# Redesigning a minibinder against FliT

The target was the protein FliT from Kerstersia.

Target sequence: MKTPSSPLPTPDSARDAAGWLRCCAALASTASQLLEAAQAGRWSDFIAHGQHYAGLGETLRAGITLVELPEPTQARCAALLQEALALELAARQISGKERDSRLAAVHSTRHSQRLHRSYGALQAEFK

Starting minibinder: MSYEEEFERLIRAAKGKPSKQKLILLLFLVSFGFSPEGSEEEERRLRERFVEAYLRAVEEEEEEEEEQ

Co-folded model of the target and the binder:
Amino acid sequence: MKTPSSPLPTPDSARDAAGWLRCCAALASTASQLLEAAQAGRWSDFIAHGQHYAGLGETLRAGITLVELPEPTQARCAALLQEALALELAARQISGKERDSRLAAVHSTRHSQRLHRSYGALQAEFK
Amino acid sequence: MSYEEEFERLIRAAKGKPSKQKLILLLFLVSFGFSPEGSEEEERRLRERFVEAYLRAVEEEEEEEEEQ
């Protein structure tokens, strides 16, 4: 008996060739959504898609030793994984720039606070 | 057990099946290449380590065949 709709495939869904292939397709679709969210600056959606993406990756790893993939299916899976990787890397490049920008702002604030403390310590020393 | 150790185990278990070895590499590049809290630099370095381990395993197979 299946539980209510689950956002993640179960181990059973990735234990045979068809299920493993479906997870690869879902991964590529999720990577496309990840890129779209990053391009739009929708960071809450980006995080949610990223968590789903990671979950699909775990499901695929759990099933890799259990599946027997015919050569045509292996080729399709490889193509889907290559597509997912390209999309995810593009999305990460956008999110990485946003993360770096936010970190630079934090560092600038800490730098200003550090300079202020240094002046205070110097003044105290001359007293 | 480190992810690198599990990766190497899977690659060696697929010895003689280059299409499956490549699929395992792609899988690990995808599944460990993204961390919501990780830096792009750390993710890149991890992917490079998987590629290096893959190439090392392939080279070892070729050397064993040449010694035959």
């Amino acid at each position: 008996m299946k539980t209510p709709s689950s956002p993640l495939p179960t181990p059973d869904s990735a234990r045979d060739a068809a299920g493993w292939l479906r997870c690869c397709a879902a991964l590529a679709s999720t990577a496309s959504q990840l890129l779209e969210a990053a391009q739009a600056g929708r960071w809450s959606d980006f995080i949610a898609h990223g968590q789903h993406y990671a979950g699909l990756g775990e499901t695929l790893r759990a099933g890799i030793t259990l599946v027997e993939l015919p050569e045509p299916t292996q080729a399709r899976c490889a193509a889907l994984l290559q597509e997912a990787l390209a999309l995810e890397l593009a999305a990460r490049q956008i999110s990485g720039k946003e993360r770096d920008s936010r970190l630079a702002a934090v560092h600038s604030t800490r730098h200003s606070q550090r300079l202020h403390r240094s002046y205070g310590a110097l003044q105290a020393e001359f007293k | 057990m480190s992810y690198e150790e599990e990766f190497e185990r899977l690659i060696r278990a697929a010895k003689g099946k280059p299409s499956k070895q490549k699929l395992i590499l792609l899988l690990f590049l995808v599944s460990f290449g993204f961390s919501p809290e990780g830096s792009e630099e750390e993710e890149r370095r991890l992917r490079e380590r998987f590629v290096e381990a893959y190439l090392r395993a392939v080279e070892e197979e070729e050397e064993e065949e040449e010694e035959q």

All structures and changes in binding described here were predicted by computer, and none was measured experimentally.

## 1. E40R+E43Q+R47V

These changes sat in the binder's third helix, where Glu40 rested against FliT's Arg92, Glu43 formed a salt bridge with it, and Arg47 only grazed the target. The variant was predicted to bind worse than the starting design, which remained the incumbent. All three replacements made only glancing contact. Removing acids beside a target arginine probably cost favorable charge pairing.

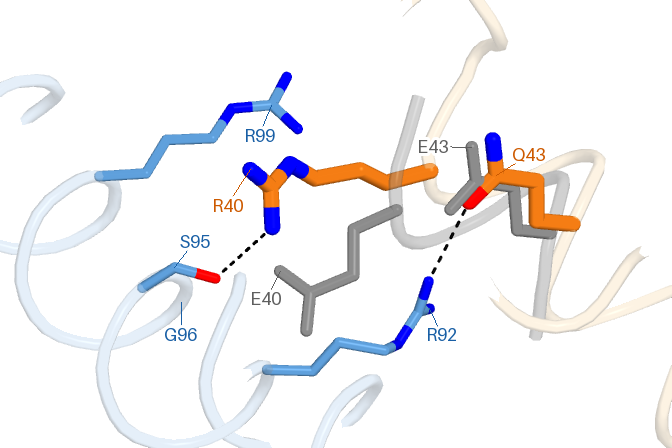
E40R+E43Q near FliT's Arg92, Gly96 and Arg99, with old side chains gray, new ones orange and target residues blue. Throughout, dashed lines are the polar contacts of just the one model drawn; the text follows the consensus of the predictions, so the two can differ.

## 2. L27M+S31E+F34K+S39Q

On the binder's second helix, Leu27 touched FliT's Leu60, Arg61 and Ile64, Ser31 hydrogen-bonded to that arginine, and Phe34 lay among target residues including Phe46 and Tyr53. The binder's loop residue Ser39 was peripheral. Predicted binding was far worse, and no reliable complex emerged, so the responsible change could not be identified.

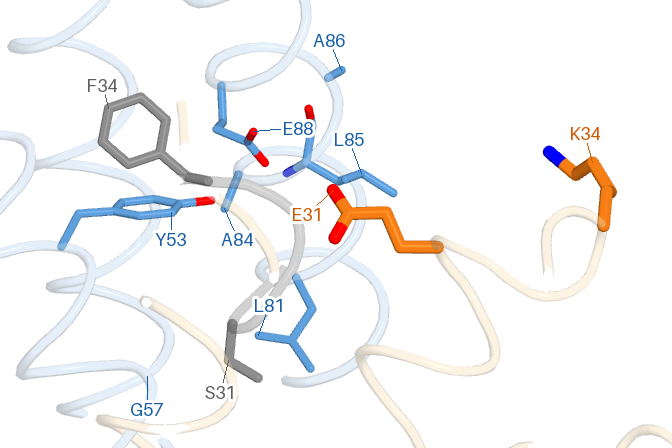
F34K+S31E overlaid near FliT's Tyr53, Gly57 and Glu88.

## 3. K20R+V30M+F32R

In the binder, Lys20 skimmed the target, Val30 sat against FliT's Leu27 and Leu85, and Phe32 leaned on FliT's Arg61. This was a far poorer predicted binder. Arg20 gained hydrogen bonds to the target backbone, but Met30 traded FliT's Leu85 for Tyr53, and Arg32 found no lasting partner. Disturbed hydrophobic packing may have outweighed the new bonds.

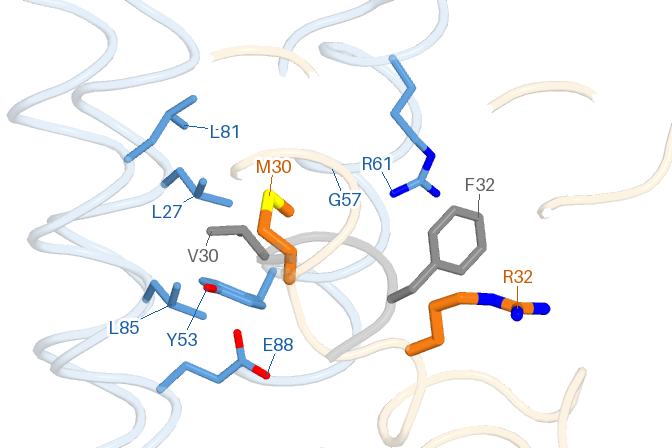
V30M+F32R with FliT's Leu27, Tyr53, Arg61 and Leu85.

## 4. S19H+V30R+R47Y

The binder's Ser19 and Arg47 hardly reached FliT, whereas Val30 met target leucines. The variant was predicted to bind much worse and could not be placed with confidence. Arg30 was the likeliest cause, since burying a charge among leucines strips away its water without supplying a partner.

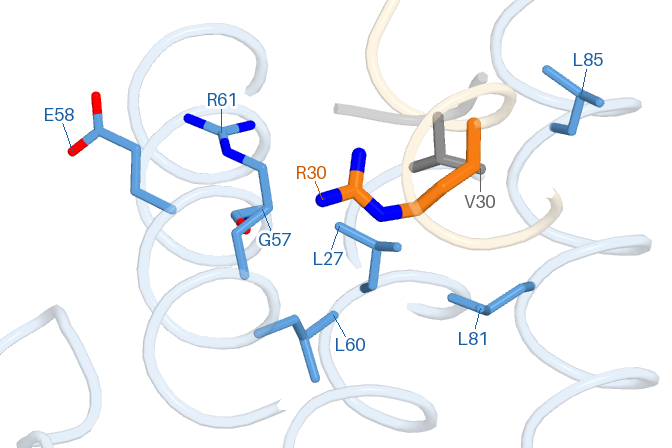
V30R overlaid near FliT's Leu27, Leu81 and Leu85.

## 5. L23D+L26F+L29I+S31D

The binder's Leu23, Leu26 and Leu29 covered a largely nonpolar stretch including FliT's Trp20, Ala78, Leu81 and Leu85, while binder Ser31 bonded to FliT's Arg61. The result was a much poorer predicted binder with no dependable pose. Asp23 seemed especially ill suited, putting a carboxylate where leucine had met the target's tryptophan.

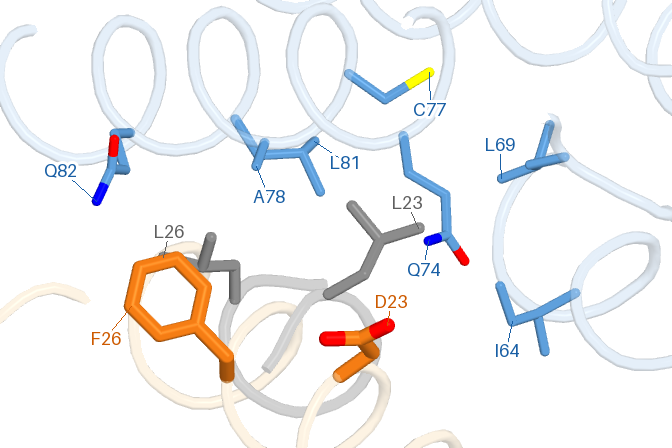
L26F+L23D overlaid near FliT's Cys77, Ala78 and Leu81.

## 6. L23A+L26F+L27I

Three binder leucines, whose contacts included FliT's Trp20, Ile64 and Leu81, became other nonpolar residues. Binding was predicted to be worse. Phe26 and Ile27 stayed well engaged, but Ala23 kept only FliT's Ala78, and binder Ser31 lost its hydrogen bond. Alanine may have been too small to fill the space leucine left.

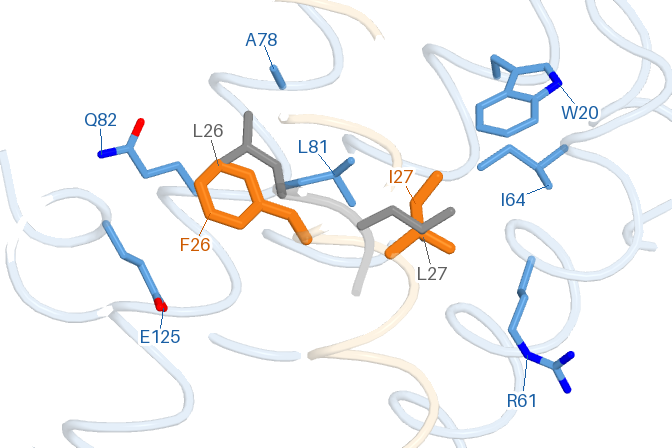
L27I+L26F with FliT's Trp20, Ile64, Leu81 and Gln82.

## 7. K20H+V30D+E40Q

Binder Lys20 lay at the rim, Val30 against the target's leucines, and Glu40 against FliT's Arg92. The variant was predicted to bind far worse, and its placement was uncertain. A charge on the nonpolar surface facing position 30 was again a plausible explanation.

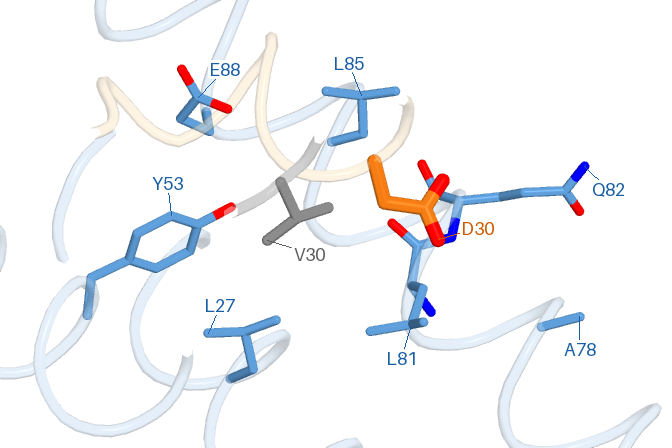
V30D overlaid near FliT's Leu27, Tyr53 and Leu85.

## 8. S19N+S31L+F34R

Binder Ser19 brushed FliT's Glu71 and Gln74, Ser31 hydrogen-bonded to FliT's Arg61, and Phe34 occupied the patch around FliT's Tyr53. This variant was predicted to bind better and became the incumbent.

In a shifted pose, Asn19 hydrogen-bonded to FliT's Glu71, Leu31 lay across FliT's Gly57, Glu58 and Arg61, and Arg34 formed a salt bridge with FliT's Glu88 despite the target's nearby Arg92. Binder Glu6 also paired with FliT's Arg61. Leucine plausibly filled the room above the target glycine while arginine added charge pairing, but no change was tested alone.

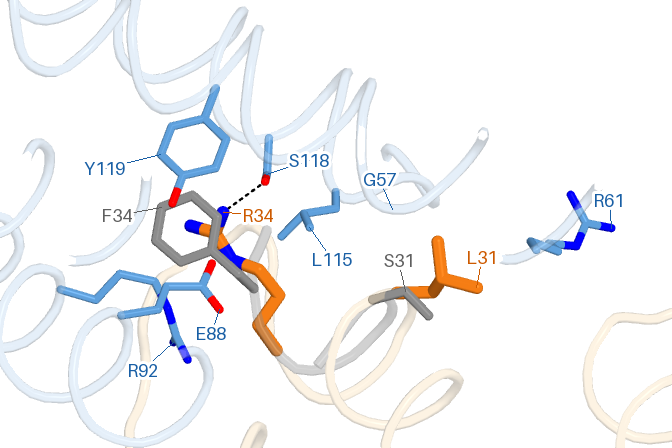
F34R+S31L with FliT's Gly57, Arg61, Glu88 and Arg92.

## 9. E6K+L10F+E37L+E42H

On the binder's first helix, Glu6 paired with FliT's Arg61. Binder Leu10 and Glu37 made faint contact, and Glu42 none that lasted. Against the new incumbent, predicted binding was far worse. The pose moved, with Phe10 reaching FliT's Ile64 and Thr65 and Leu37 reaching its Gln123, while Lys6 had no steady partner. Reversing the charge opposite the arginine probably hurt.

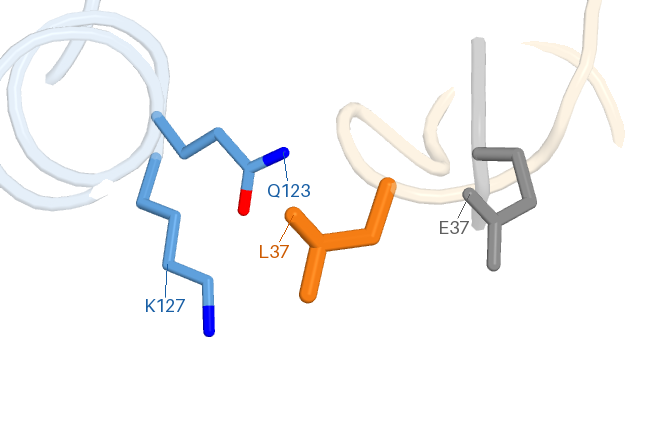
E37L with FliT's Gln123 and Lys127.

## 10. F32V+S35A+E43K+V51E

Binder Phe32 now only grazed FliT's Arg61, and Glu43 paired with FliT's Arg92, while binder Ser35 and Val51 had no stable contacts. The combination was a better predicted binder and was carried forward as the incumbent.

None of the new side chains held onto the target, so their contacts did not explain the gain. Elsewhere, binder Tyr3 hydrogen-bonded to FliT's Glu58, Leu10 met FliT's Ile64, and Arg34 met FliT's Tyr53, suggesting an indirect effect.

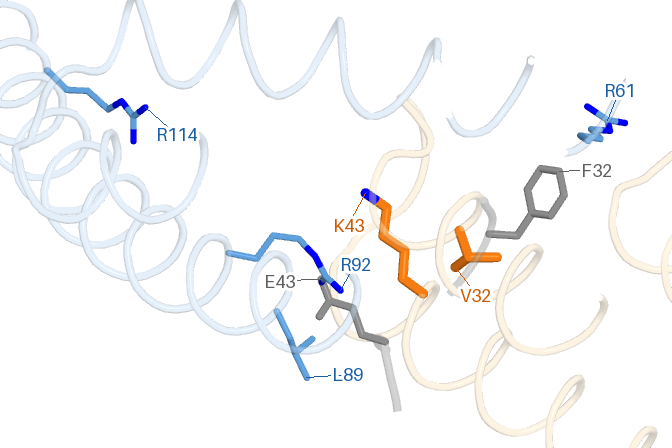
E43K+F32V with FliT's Arg61, Leu89 and Arg92.

## 11. Y3F+I11M+G33D

Binder Tyr3 bonded to FliT's Glu58 and lay against its Arg61. Binder Ile11 had no steady contact, and Gly33 skimmed FliT's Glu88 and Arg92. Predicted binding was about the same, so the incumbent stayed. Phe3 kept the packing without the hydrogen bond. Asp33 formed a salt bridge with FliT's Arg92 but approached its like-charged Glu88, so gains and losses may have canceled.

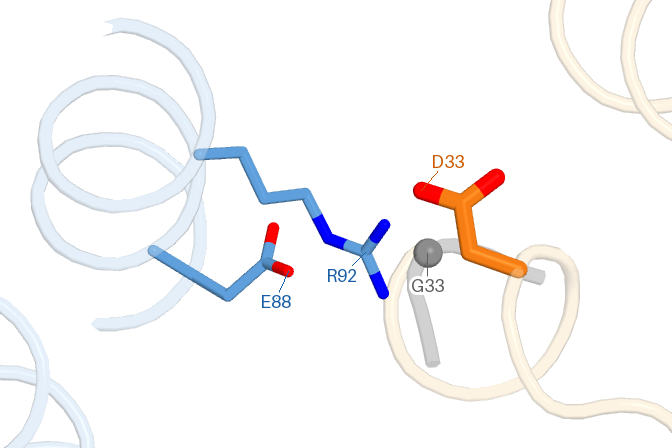
G33D with FliT's Glu88 and Arg92.

## 12. L23M+L27F+V30L+G33Y

Along the binder's second helix, Leu23 touched FliT's Gln74, Cys77 and Ala78, Leu27 and Val30 met target leucines, and Gly33 was marginal. The variant was predicted to bind far worse. All four replacements found contacts, with Met23 reaching FliT's Trp20 and Phe27 its Leu81, yet binder Tyr3 and Lys20 lost hydrogen bonds. The added bulk perhaps changed how the helix was seated.

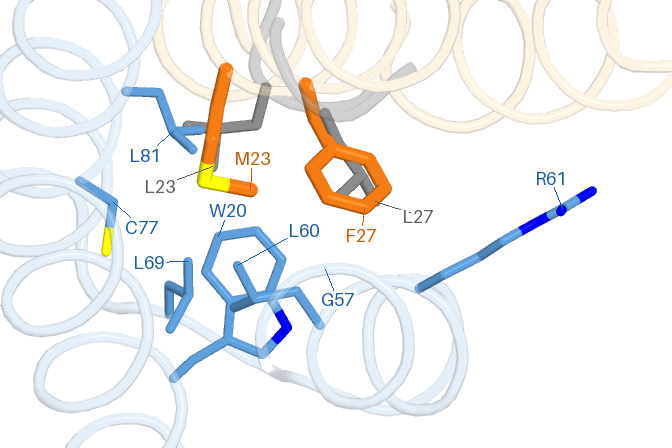
L23M+L27F with FliT's Trp20, Leu60, Cys77 and Leu81.

## 13. L23F+V30M+G33Y

Larger residues replaced binder Leu23, beside FliT's Cys77, Val30, beside FliT's Leu27, Tyr53 and Leu85, and the binder's lightly engaged Gly33. This gave a much poorer predicted binder without a trustworthy pose. Crowding was a reasonable guess, though there were no contacts to check it against.

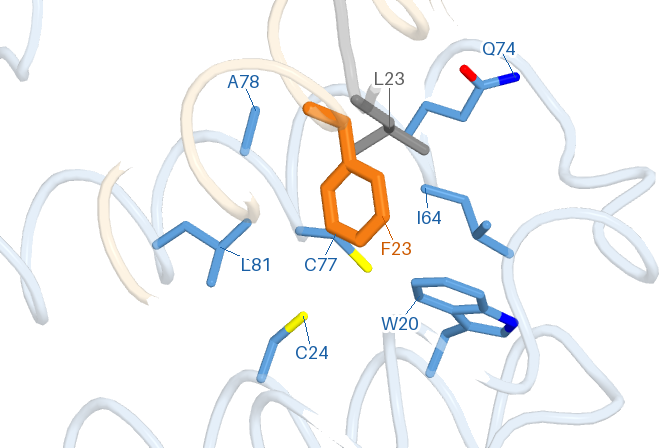
L23F with FliT's Trp20, Cys77 and Leu81.

## 14. N19S+L31S+R34F

These changes restored three starting residues. Binder Asn19 had touched FliT's Gln74, Leu31 had covered FliT's Gly57, and Arg34 had paired with FliT's Glu88. The reversal was predicted to bind far worse. Ser31 regained its hydrogen bond and Phe34 its broad packing, but the salt bridge was gone and binder Tyr3 lost its bond to FliT's Glu58. This supported the incumbent's trio as a set, without singling out a member.

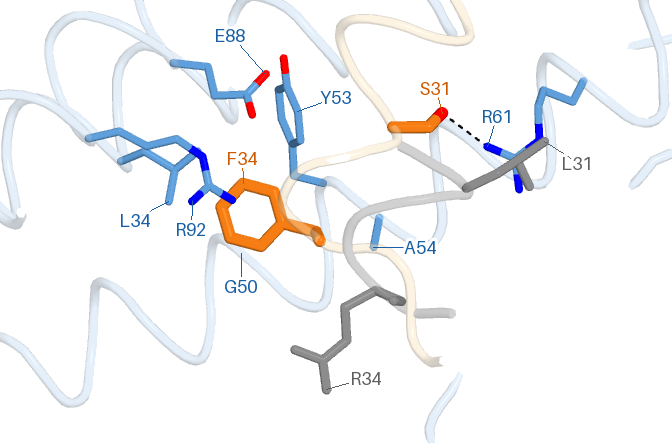
R34F+L31S with FliT's Tyr53, Arg61 and Glu88.

## 15. E6K+K22L+L29V+G33N

Binder Glu6 paired with FliT's Arg61 and Leu29 rested on FliT's Leu85, while binder Lys22 and Gly33 made slight contact. Predicted binding was much worse, with no convincing complex. Lysine facing arginine and a shorter side chain at position 29 were both plausible causes.

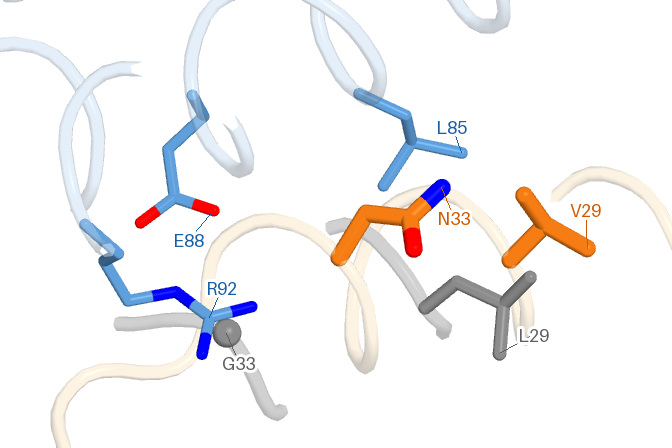
G33N+L29V overlaid near FliT's Leu85, Glu88 and Arg92.

## 16. E6Q+K22L+L29V

Here binder Glu6, the partner of FliT's Arg61, became neutral, while the changes near FliT's Gln82 and Leu85 were repeated. This too was a far poorer predicted binder that lacked a reliable pose. Charge reversal was therefore unnecessary for the drop. Losing the salt bridge might have sufficed, though K22L and L29V remained suspects.

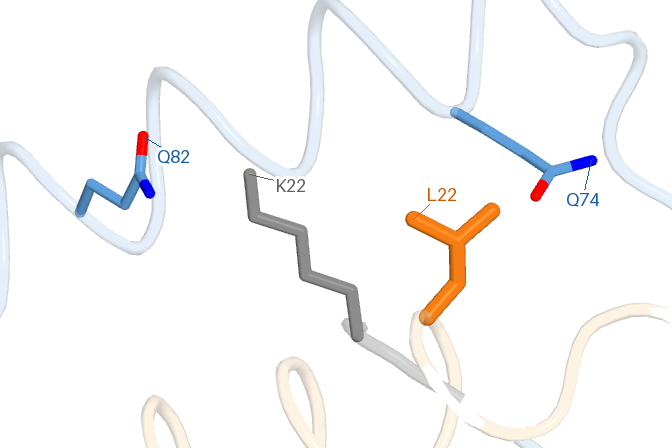
K22L overlaid near FliT's Gln74 and Gln82.

## 17. Y3F+N19I+I24L

Binder Tyr3 engaged FliT's Glu58 and Arg61, Asn19 touched FliT's Gln74, and Ile24 touched FliT's Ile64. The variant was predicted to bind much worse. Each replacement kept its packing partner, although Phe3 lacked the hydrogen bond and binder Leu10 left FliT's Ile64. The contacts did not explain so large a drop, especially as variant 11 had tolerated Y3F.

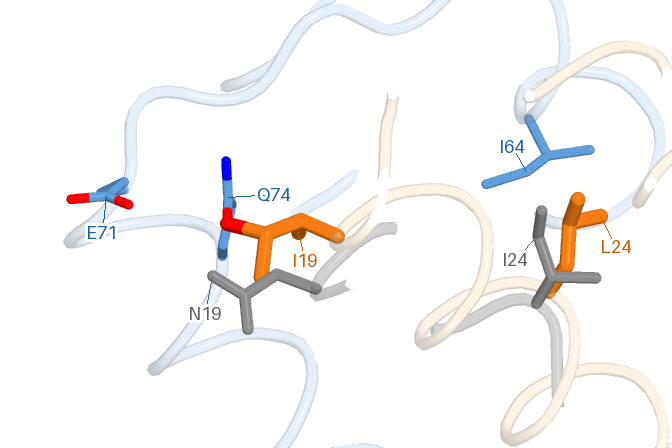
N19I+I24L with FliT's Ile64, Glu71 and Gln74.

## 18. Y3T+E6W+L26V+L31D

Binder Tyr3, Glu6 and Leu31 surrounded FliT's Arg61, and Leu26 spanned FliT's Ala78, Leu81 and Gln82. A far poorer predicted binder resulted. Asp31 formed a salt bridge with the arginine, but Thr3 and Trp6 scarcely reached it, and Val26 lost FliT's Ala78. The new charge pair apparently could not replace the lost interactions.

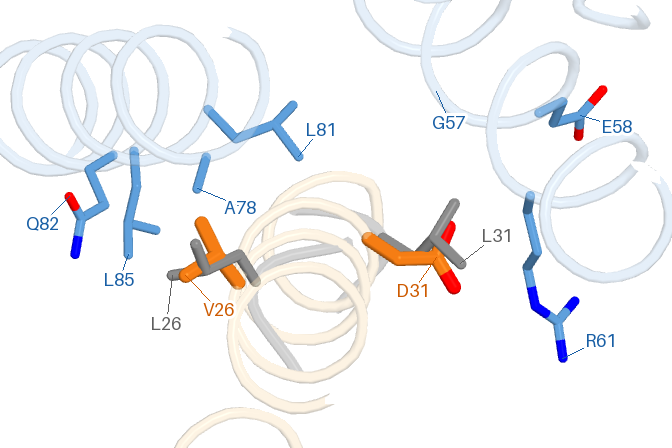
L26V+L31D with FliT's Arg61, Ala78, Leu81 and Gln82.

## 19. E6D+L26V+V30W

Binder Glu6 held FliT's Arg61, while binder Leu26 and Val30 covered the surface around FliT's Leu81 and Leu85. Binding was predicted to be far worse, and the binder had no secure placement. Tryptophan was probably too large for position 30, and the two shortened side chains may have fallen short of their partners.

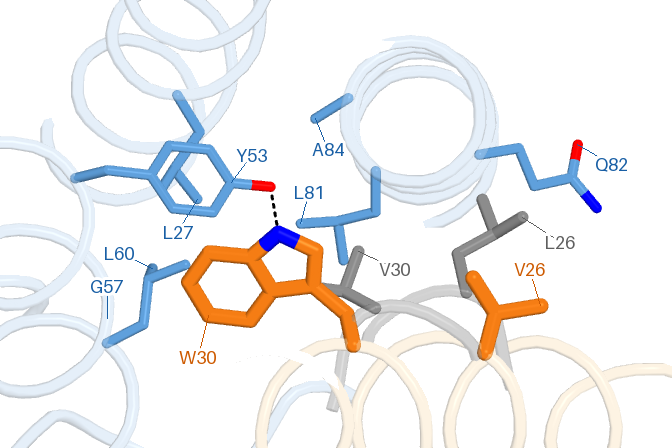
V30W+L26V with FliT's Leu27, Tyr53 and Leu81.

## The final design and what FliT wants from a binder

Variant 10 was the best overall and was predicted to bind better than the start, carrying S19N+S31L+F32V+F34R+S35A+E43K+V51E.

Final sequence: MSYEEEFERLIRAAKGKPNKQKLILLLFLVLVGRAPEGSEEEKRRLRERFEEAYLRAVEEEEEEEEEQ

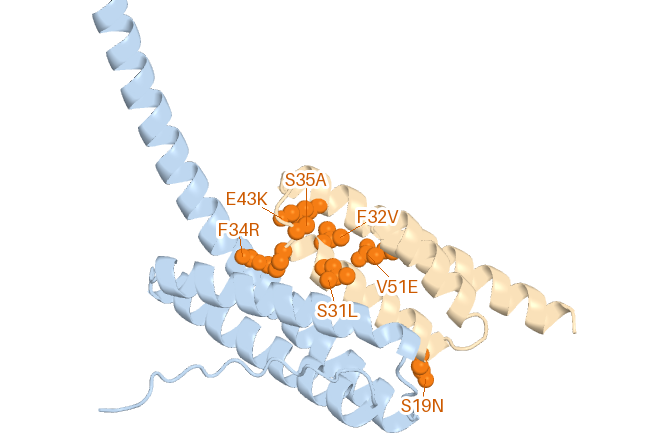
The final complex, with FliT pale blue, the binder pale orange and side chains that differ from the start as orange spheres.

The predictions favored a second helix presenting modestly sized aliphatic side chains. Binder Leu23, Leu26, Leu27, Leu29 and Val30 carried this core, against a surface including FliT's Leu60, Ile64, Ala78, Leu81 and Leu85. Every variant that replaced Val30 was predicted to bind far worse.

Around that core, the predictions favored binder Asn19, Leu31 and Arg34 together, supplying a polar edge, cover over FliT's Gly57 and a positive partner for FliT's Glu88. They also favored glutamate at binder position 6, opposite FliT's Arg61. Binder Glu40 paired with FliT's Arg92, while the acid at position 43 appeared dispensable.

They disfavored charges or extra bulk in the core, shortened core leucines, and acids at position 31, and additional contacts alone did not guarantee better predicted binding. Because changes always came in groups, each single-position preference remains an inference.